# Substitutions in a nanobody modelled against an Actinomycetes oxygenase

The surface covered by this nanobody lay on an oxygenase from Actinomycetes. It combined a helix bearing leucines and a tyrosine, strands with both hydrophobic and polar side chains, and loops carrying several acidic groups. All structures and outcomes described here were computed, not measured.

Target sequence: MFKPNVWPTEVVELRDLLTTYIEAMRRLSDDLLALFSAALTLPANPFDGLADRPTWTCNINHYPPMSSVGEPEPGQFRIGPHTDFGTVTVLDREPGAGGLQVYTDEGGWEDAPYDPDALTVNIGDLLEYWSGKRWPSGRHRVLPPQADAPEEDLVSLIYFYELNHDAQVTPLEPPIGTVAGLGPVTSADFIKTRLDAITL

Starting nanobody sequence: DVQLVESGGGLVQAGGSLRLSCAASGFTGGFIISYWGRQAPGKGREWVSGIIINTGVAAYASSVKGRFTISRDNAKNTLYLQMNNLKPEDTALYYCAKLRFTIGVETYWGQGTQVTVSS

A model of the two together, with the target as the first chain:
């Protein structure tokens, strides 16, 4: 369970705008999961009705310029390599040198494609699990400020789609999934296991 | 320097339309929310409409919903407010704002453009 962000006074005037945005991102994410189910020709969407309780899991991430944070140390990142725990993450990114990077087996770390008419969608660990490991979760990172764009000052809106805590996720068996015998989990237990694994 | 310059105001008859523009310059990033506000003589400031720049997701005050449309042209760094079916109570100084999200929230305002709706 995530605590809500602290809202500055000015944000009270913008609550309707941000609420509208979060609701739009939730509907988009519902549709994405329905599309994933349809792509596998499943008879019904197993996620239908499993994310209808309001959670607020939207971050505003600020990536300040080099002049504000100084030159990075070797191996330093704004956000280190990781995967997201949930099903999908929807990123609304400002254009720039970035640095959102994704990992592929073929090319290693590559810049995430940017299209100003599109959002970036990343698959998380819970969706990987549900797919029976058919769709791997996306490893990604955010580079530190770069020497060739030292004044770059970027913001991203990040929507983390959350299933209800008690939602049961049953992984797809072969031949649709690639790994047999994974077994059902609740969303809350799955995420807790991931959180416990990265502490200590 | 960061500047916001509004234009497109003027005198219009009730039921008429105006399109306001807000040209932004000197902004380098960290600005994902823009909005229009207005201030009528002797009244406090009123939020009118806001927009998430990258997606175009927008919201409106109830007093203008269905009549006003906020939009933007990201290539020109320009925010718009299309105002239709104008009413005398829409008479105000209209200004645009951009919010910079850092550790806190900083708001940058334009000087405003006057809209006067005659009955």
């Amino acid at each position: 369970m995530f605590k809500p962000n602290v809202w500055p006074t000015e944000v009270v005037e913008l609550r309707d705008l941000l609420t509208t945005y979060i609701e739009a991102m939730r509907r988009l994410s519902d549709d994405l999961l329905a599309l994933f189910s349809a792509a596998l020709t499943l008879p019904a969407n197993p996620f239908d009705g499993l994310a209808d309780r309001p959670t607020w899991t939207c971050n505003i991430n600020h990536y300040p310029p080099m002049s504000s944070v100084g030159e990075p140390e070797p191996g330093q990142f704004r956000i280190g390599p990781h995967t997201d725990f949930g099903t999908v993450t929807v990123l609304d990114r400002e254009p720039g040198a970035g640095g959102l990077q994704v990992y592929t087996d073929e090319g290693g770390w590559e810049d995430a494609p940017y299209d100003p008419d599109a959002l970036t969608v990343n698959i998380g660990d819970l969706l990987e699990y549900w797919s029976g490991k058919r769709w791997p979760s996306g490893r990604h990172r955010v580079l530190p400020p770069q020497a060739d764009a030292p004044e770059e000052d970027l913001v991203s809106l990040i929507y983390f789609y959350e299933l209800n805590h008690d939602a049961q996720v049953t992984p797809l068996e072969p031949p649709i999934g690639t790994v047999a015998g994974l077994g059902p989990v609740t969303s809350a237990d799955f995420i807790k296991t991931r959180l416990d694994a990265i502490t200590l | 320097d960061v500047q916001l310059v509004e234009s497109g105001g003027g005198l219009v008859q009730a039921g008429g339309s105006l399109r306001l523009s807000c040209a932004a310059s000197g902004f380098t990033g960290g600005f994902i929310i823009s909005y229009w506000g207005r201030q009528a003589p002797g009244k406090g400031r009123e939020w009118v409409s806001g927009i998430i720049i990258n997606t175009g997701v927008a919201a409106y005050a109830s007093s203008v919903k269905g009549r006003f449309t906020i939009s933007r042209d990201n290539a020109k760094n320009t925010l718009y407010l299309q105002m239709n079916n104008l009413k005398p109570e829409d008479t105000a100084l209209y200004y645009c704002a951009k919010l910079r999200f850092t550790i806190g929230v900083e708001t940058y305002w334009g000087q405003g453009t006057q809209v006067t709706v005659s009955s």

Numbering is sequential along each chain, without an antibody scheme. CDR1, CDR2 and CDR3 are the nanobody's binding loops. Each trial made one substitution in the current lead, the best design up to that point, beginning with the starting sequence.

## Trial 1: Ile32→Leu

Ile32, in the binder's CDR1, rested against the target's Glu94, Val155 and Leu157. With Ile32→Leu, the binder was predicted to bind less tightly, so isoleucine stayed. The variant could not be placed reliably on the target. Leucine is the same size but branches farther from the backbone, which suggested that shape mattered here as well as hydrophobicity.

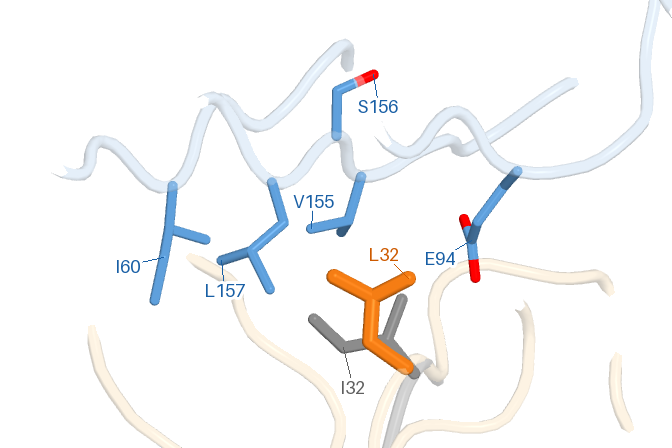
Ile32→Leu, with the old side chain in gray, the new one in orange, and target residues including Glu94, Val155 and Leu157 in blue. Only one of the repeated predictions is pictured each time, with dashes for its possible hydrogen bonds; some don't hold up in repeat predictions, and the text doesn't count them.

## Trial 2: Ala59→Phe

In CDR2, the methyl group of Ala59 met Leu17 on the target helix. Carrying Ala59→Phe, the modelled complex appeared less stable than the current lead, and the substitution was dropped. No dependable structure emerged, but a phenyl ring may have been too bulky so near the helix.

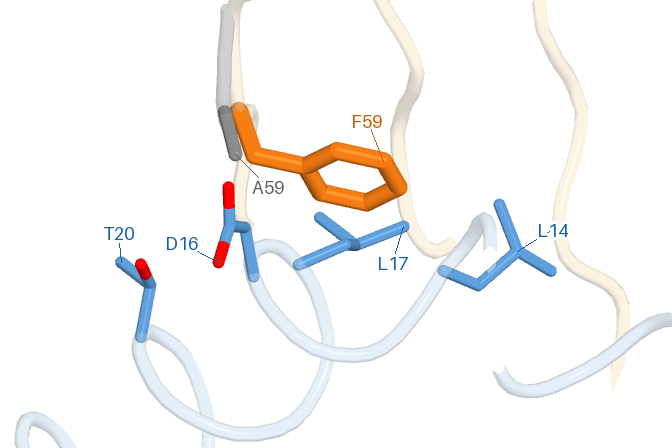
Ala59→Phe, superimposed on the earlier design's pose, with target Leu14, Asp16, Leu17 and Thr20.

## Trial 3: Ile51→Tyr

Ile51→Tyr altered a CDR2 residue that only grazed target Leu17. Relative to the current lead, predicted affinity was lowered, and Ile51 was retained. The variant's placement was uncertain, and so faint an original contact did not explain the loss.

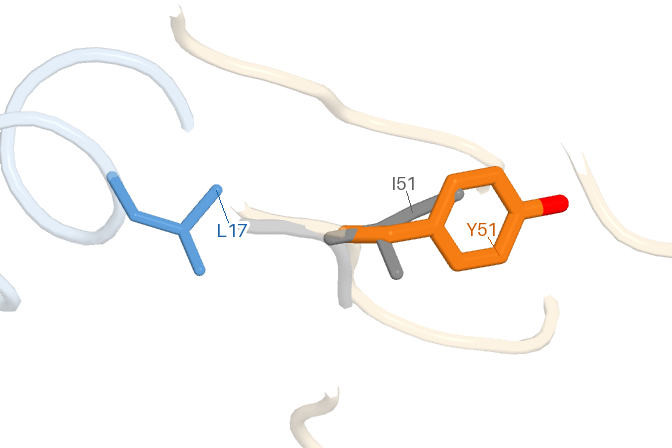
Ile51→Tyr, shown with target Leu17.

## Trial 4: Thr107→Met

Thr107, in CDR3, had no consistent contact with the target. The computed affinity conferred by Thr107→Met trailed that of the current lead, so threonine remained. With no trustworthy model of the new complex, contacts offered no explanation, although threonine may have helped support the loop's shape.

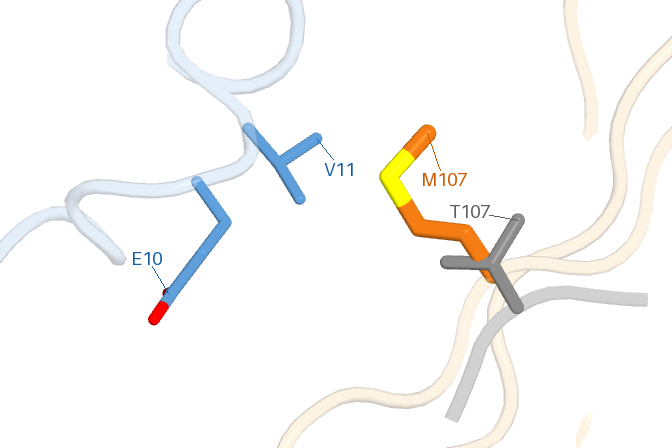
Thr107→Met, shown with target Glu10 and Val11.

## Trial 5: Gly29→Thr

Gly29, in CDR1, brushed the target's Glu94 and Asp153. Predicted affinity following Gly29→Thr turned out essentially unchanged, and the current lead kept glycine. Threonine touched the same pair just as lightly. Elsewhere, binder Val105 gained contact with target Glu10, while binder Gly30 lost its backbone hydrogen bond to target Asp153, changes that may have offset each other.

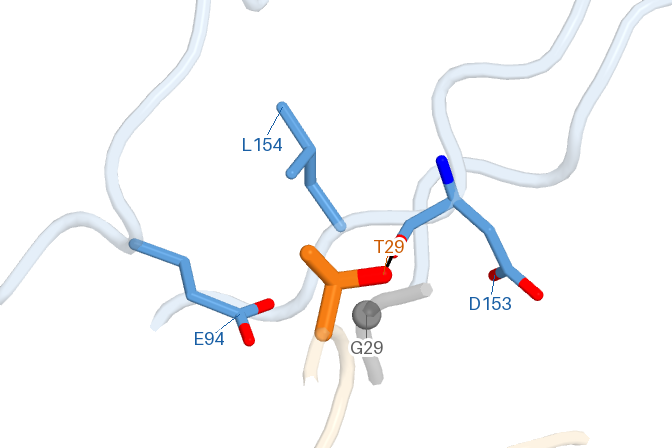
Gly29→Thr, shown with target Glu94, Asp153 and Leu154.

## Trial 6: Gly50→Val

Gly50, in CDR2, made only glancing contact with target Leu17. Gly50→Val, compared with the current lead, was predicted to reduce affinity and was set aside. Its binding geometry was unresolved. Glycine has no side chain, and there may have been little room to add one.

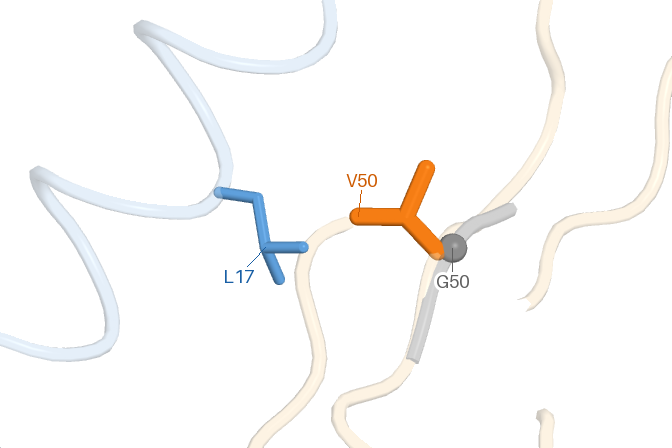
Gly50→Val, shown with target Leu17.

## Trial 7: Ile52→Gln

Ile52, in CDR2, nestled among the target's Leu17, Tyr21 and Leu157. With Ile52→Gln, the binder was expected to bind less tightly, and the current lead stood. The prediction gave no reliable arrangement, but a polar amide probably suited these hydrophobic neighbours poorly.

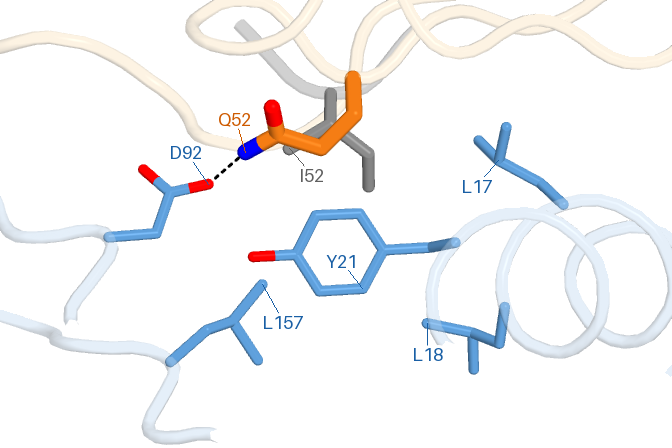
Ile52→Gln, shown with target Leu17, Leu18, Tyr21 and Leu157.

## Trial 8: Ile52→Asp

Ile52→Asp put a short, charged side chain where the binder's isoleucine had met that same hydrophobic patch. Carrying it, the computed complex appeared less stable than the current lead, so it was not kept. New contacts could not be assigned. Removing water from a carboxylate is costly, and this patch likely offered little in return.

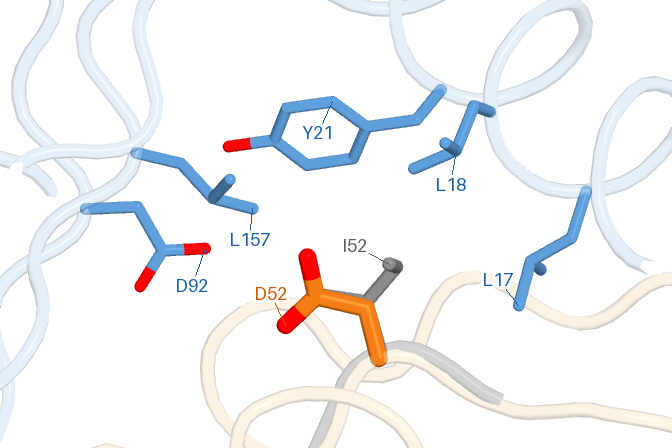
Ile52→Asp, overlaid on the earlier design's pose, with target Leu17, Tyr21, Asp92 and Leu157.

## Trial 9: Phe101→His

Phe101→His exchanged the CDR3 ring that lay against Ile60 on a target strand. Predicted affinity fell relative to the current lead, and phenylalanine stayed. The variant's position remained in doubt. Histidine is also aromatic, but its smaller, more polar ring was probably a poorer partner for isoleucine.

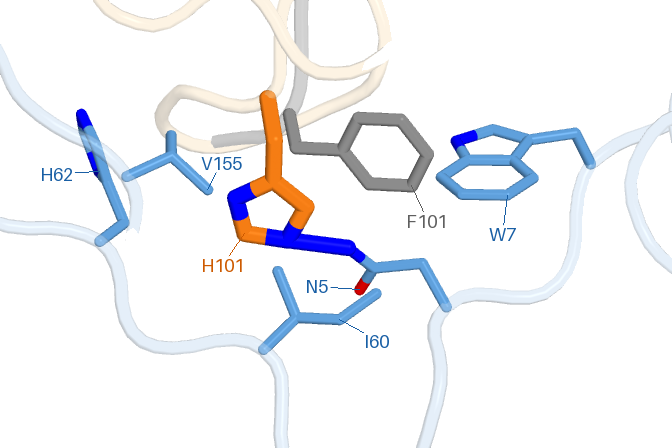
Phe101→His, shown with target Trp7, Ile60, His62 and Val155.

## Trial 10: Asn54→Arg

Asn54, in CDR2, formed hydrogen bonds with target Asp92 and the backbone of target Arg93. The predicted affinity conferred by Asn54→Arg far exceeded that of the current lead, and this variant took its place.

On the target, arginine formed a salt bridge with Asp92, lay against Arg93, and hydrogen-bonded to Tyr114 and the backbones of Arg93, Pro116 and Ala118. Its positive charge probably complemented the aspartate, while its length let its hydrogen-bond donors reach partners that asparagine could not.

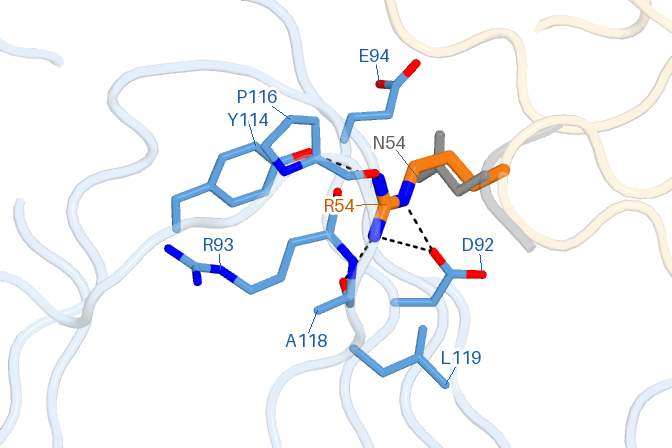
Asn54→Arg, shown with target Asp92, Arg93, Tyr114, Pro116 and Ala118.

## Trial 11: Gly50→Tyr

In the binder now carrying Arg54, Gly50 still only skimmed target Leu17. Computed affinity following Gly50→Tyr turned out far lower, and glycine was kept. No convincing bound structure was obtained. Together with the valine result, this suggested that the position lacked space for either branched or aromatic side chains.

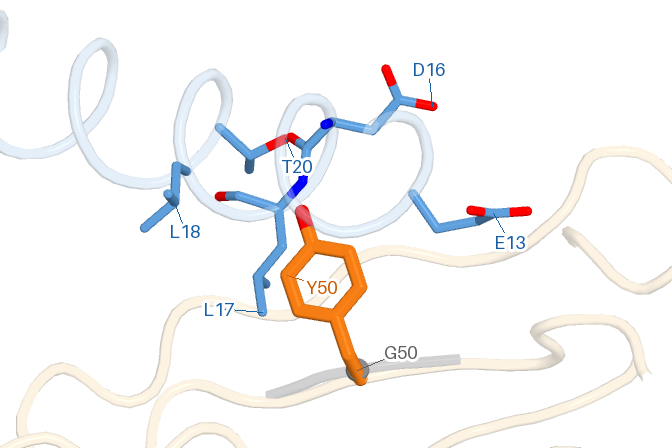
Gly50→Tyr, superimposed on the earlier design's pose, with target Glu13, Asp16, Leu17 and Thr20.

## Trial 12: Thr55→Asn

Thr55, in CDR2, leaned on target Tyr21. Thr55→Asn, compared with the current lead, was predicted to reduce affinity sharply and was discarded. The new interface could not be modelled with confidence. Asparagine lacks threonine's methyl group and branching near the backbone, so it may have fitted the tyrosine less well or altered the loop beside binder Arg54.

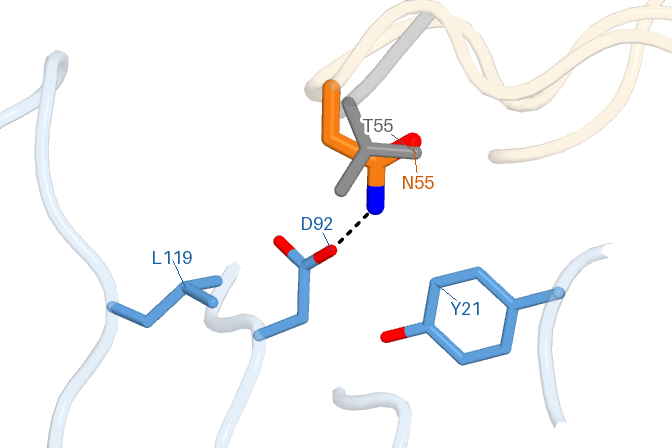
Thr55→Asn, shown with target Tyr21, Asp92 and Leu119.

## Trial 13: Ile52→Phe

In the current lead, Ile52 contacted the target's Leu17 and Tyr21. With Ile52→Phe, the binder was predicted to bind more tightly, and the substitution was carried forward alongside Arg54.

Phenylalanine kept those contacts and also reached target Leu18 and Leu157. Read with the glutamine and aspartate results, this suggested a hydrophobic hollow that disfavored polar groups and was filled more completely by a larger nonpolar side chain.

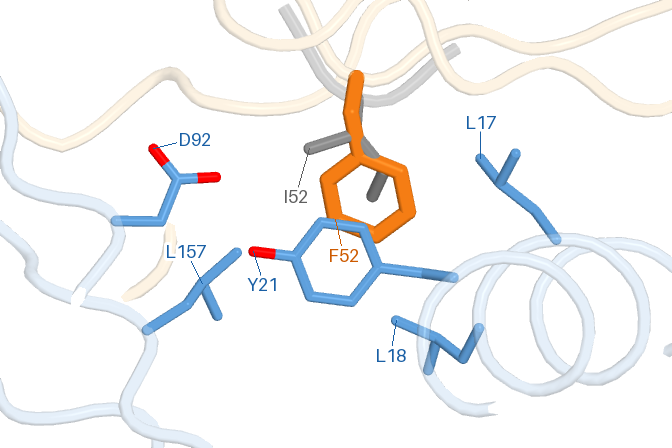
Ile52→Phe, shown with target Leu17, Leu18, Tyr21 and Leu157.

## Trial 14: Gly29→Asn

Binder Gly29 remained in marginal contact with target Glu94 and Asp153. Carrying Gly29→Asn, the modelled complex appeared about as stable as the current lead, which was retained. Asparagine settled against Asp153 and hydrogen-bonded to its side chain and backbone, but binder Ile32 lost contact with target Glu94. As with threonine, gains and losses may have balanced.

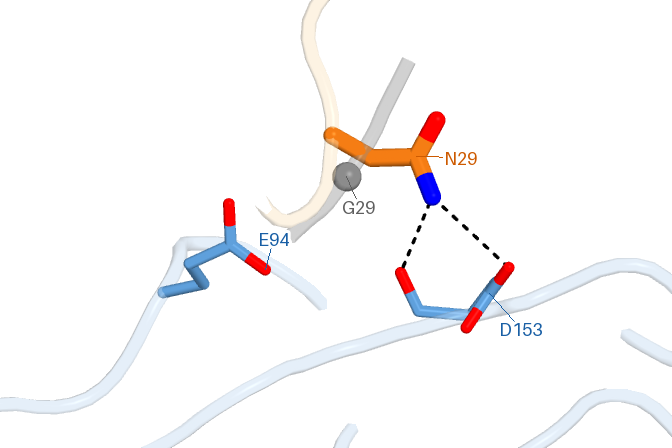
Gly29→Asn, shown with target Glu94 and Asp153.

## Trial 15: Ile103→Asp

Ile103→Asp replaced a CDR3 side chain that scarcely reached target Phe2. Relative to the current lead, predicted affinity was raised, and Asp103 joined Phe52 and Arg54 in the binder. Aspartate made only slight contact with target His62, so the contacts did not explain the gain. A charged group may simply have suited a position with so little hydrophobic packing.

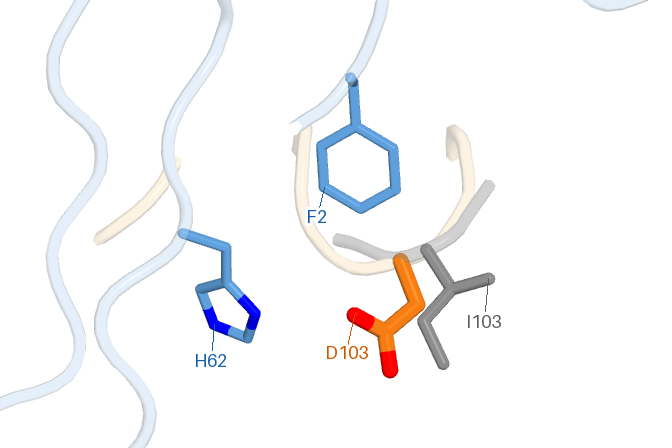
Ile103→Asp, shown with target Phe2 and His62.

## Trial 16: Phe31→Asp

Phe31, in CDR1, lightly touched target Glu94. The computed affinity conferred by Phe31→Asp roughly equalled that of the current lead, and phenylalanine stayed. Aspartate brought its negative charge close to that of Glu94, and binder Trp47 lost contact with target Leu14. Neither change explained the neutral outcome, though water may have screened the repulsion.

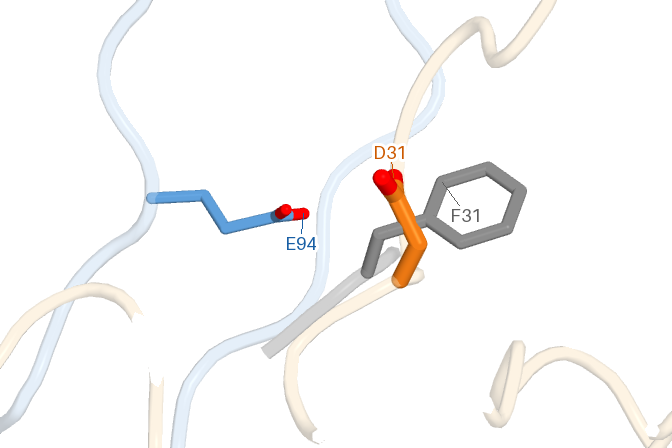
Phe31→Asp, shown with target Glu94.

## The best design

The best design combined Ile52→Phe, Asn54→Arg and Ile103→Asp. Its interface was modelled with confidence, and its predicted binding was far better than that of the starting nanobody.

Final nanobody sequence: DVQLVESGGGLVQAGGSLRLSCAASGFTGGFIISYWGRQAPGKGREWVSGIFIRTGVAAYASSVKGRFTISRDNAKNTLYLQMNNLKPEDTALYYCAKLRFTDGVETYWGQGTQVTVSS

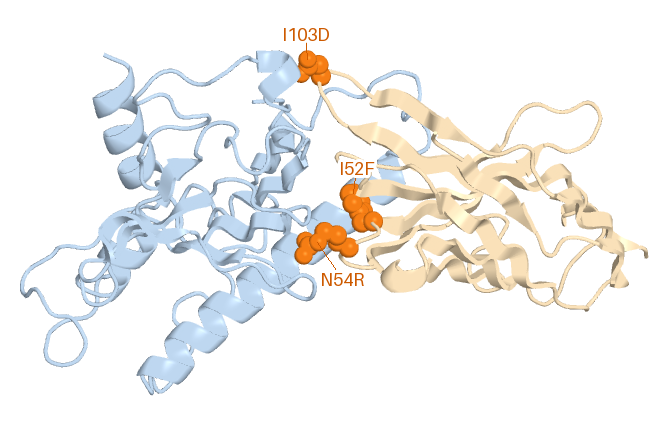
The whole final complex, with the target in pale blue, the binder in pale orange, and the side chains of Phe52, Arg54 and Asp103 as orange spheres.

## What this target wants from a binder

The predictions favored two kinds of chemistry in CDR2: a large hydrophobic ring at position 52, facing target Leu17, Leu18, Tyr21 and Leu157, and arginine at 54, engaging target Asp92 and nearby backbone groups. Around them, binder Ile33, Tyr35, Trp47, Val57, Ala59 and Leu99 covered the target helix and its adjoining loop.

In the other loops, the predictions favored keeping binder Ile32 against target Val155 and Leu157, and binder Phe101 against target Ile60. They preferred aspartate to isoleucine at 103, for unclear reasons. Binder Arg100 formed a salt bridge with target Asp153, although no trial tested its importance.

The models argued against polar replacements at binder positions 52 and 101, added bulk at 50 and 59, and even the modest exchanges Ile32→Leu and Thr55→Asn. Sparse contact did not make a position safe to alter: 29 and 31 tolerated the substitutions tried, but the predictions favored leaving the binder's Gly50, Ile51 and Thr107 in place.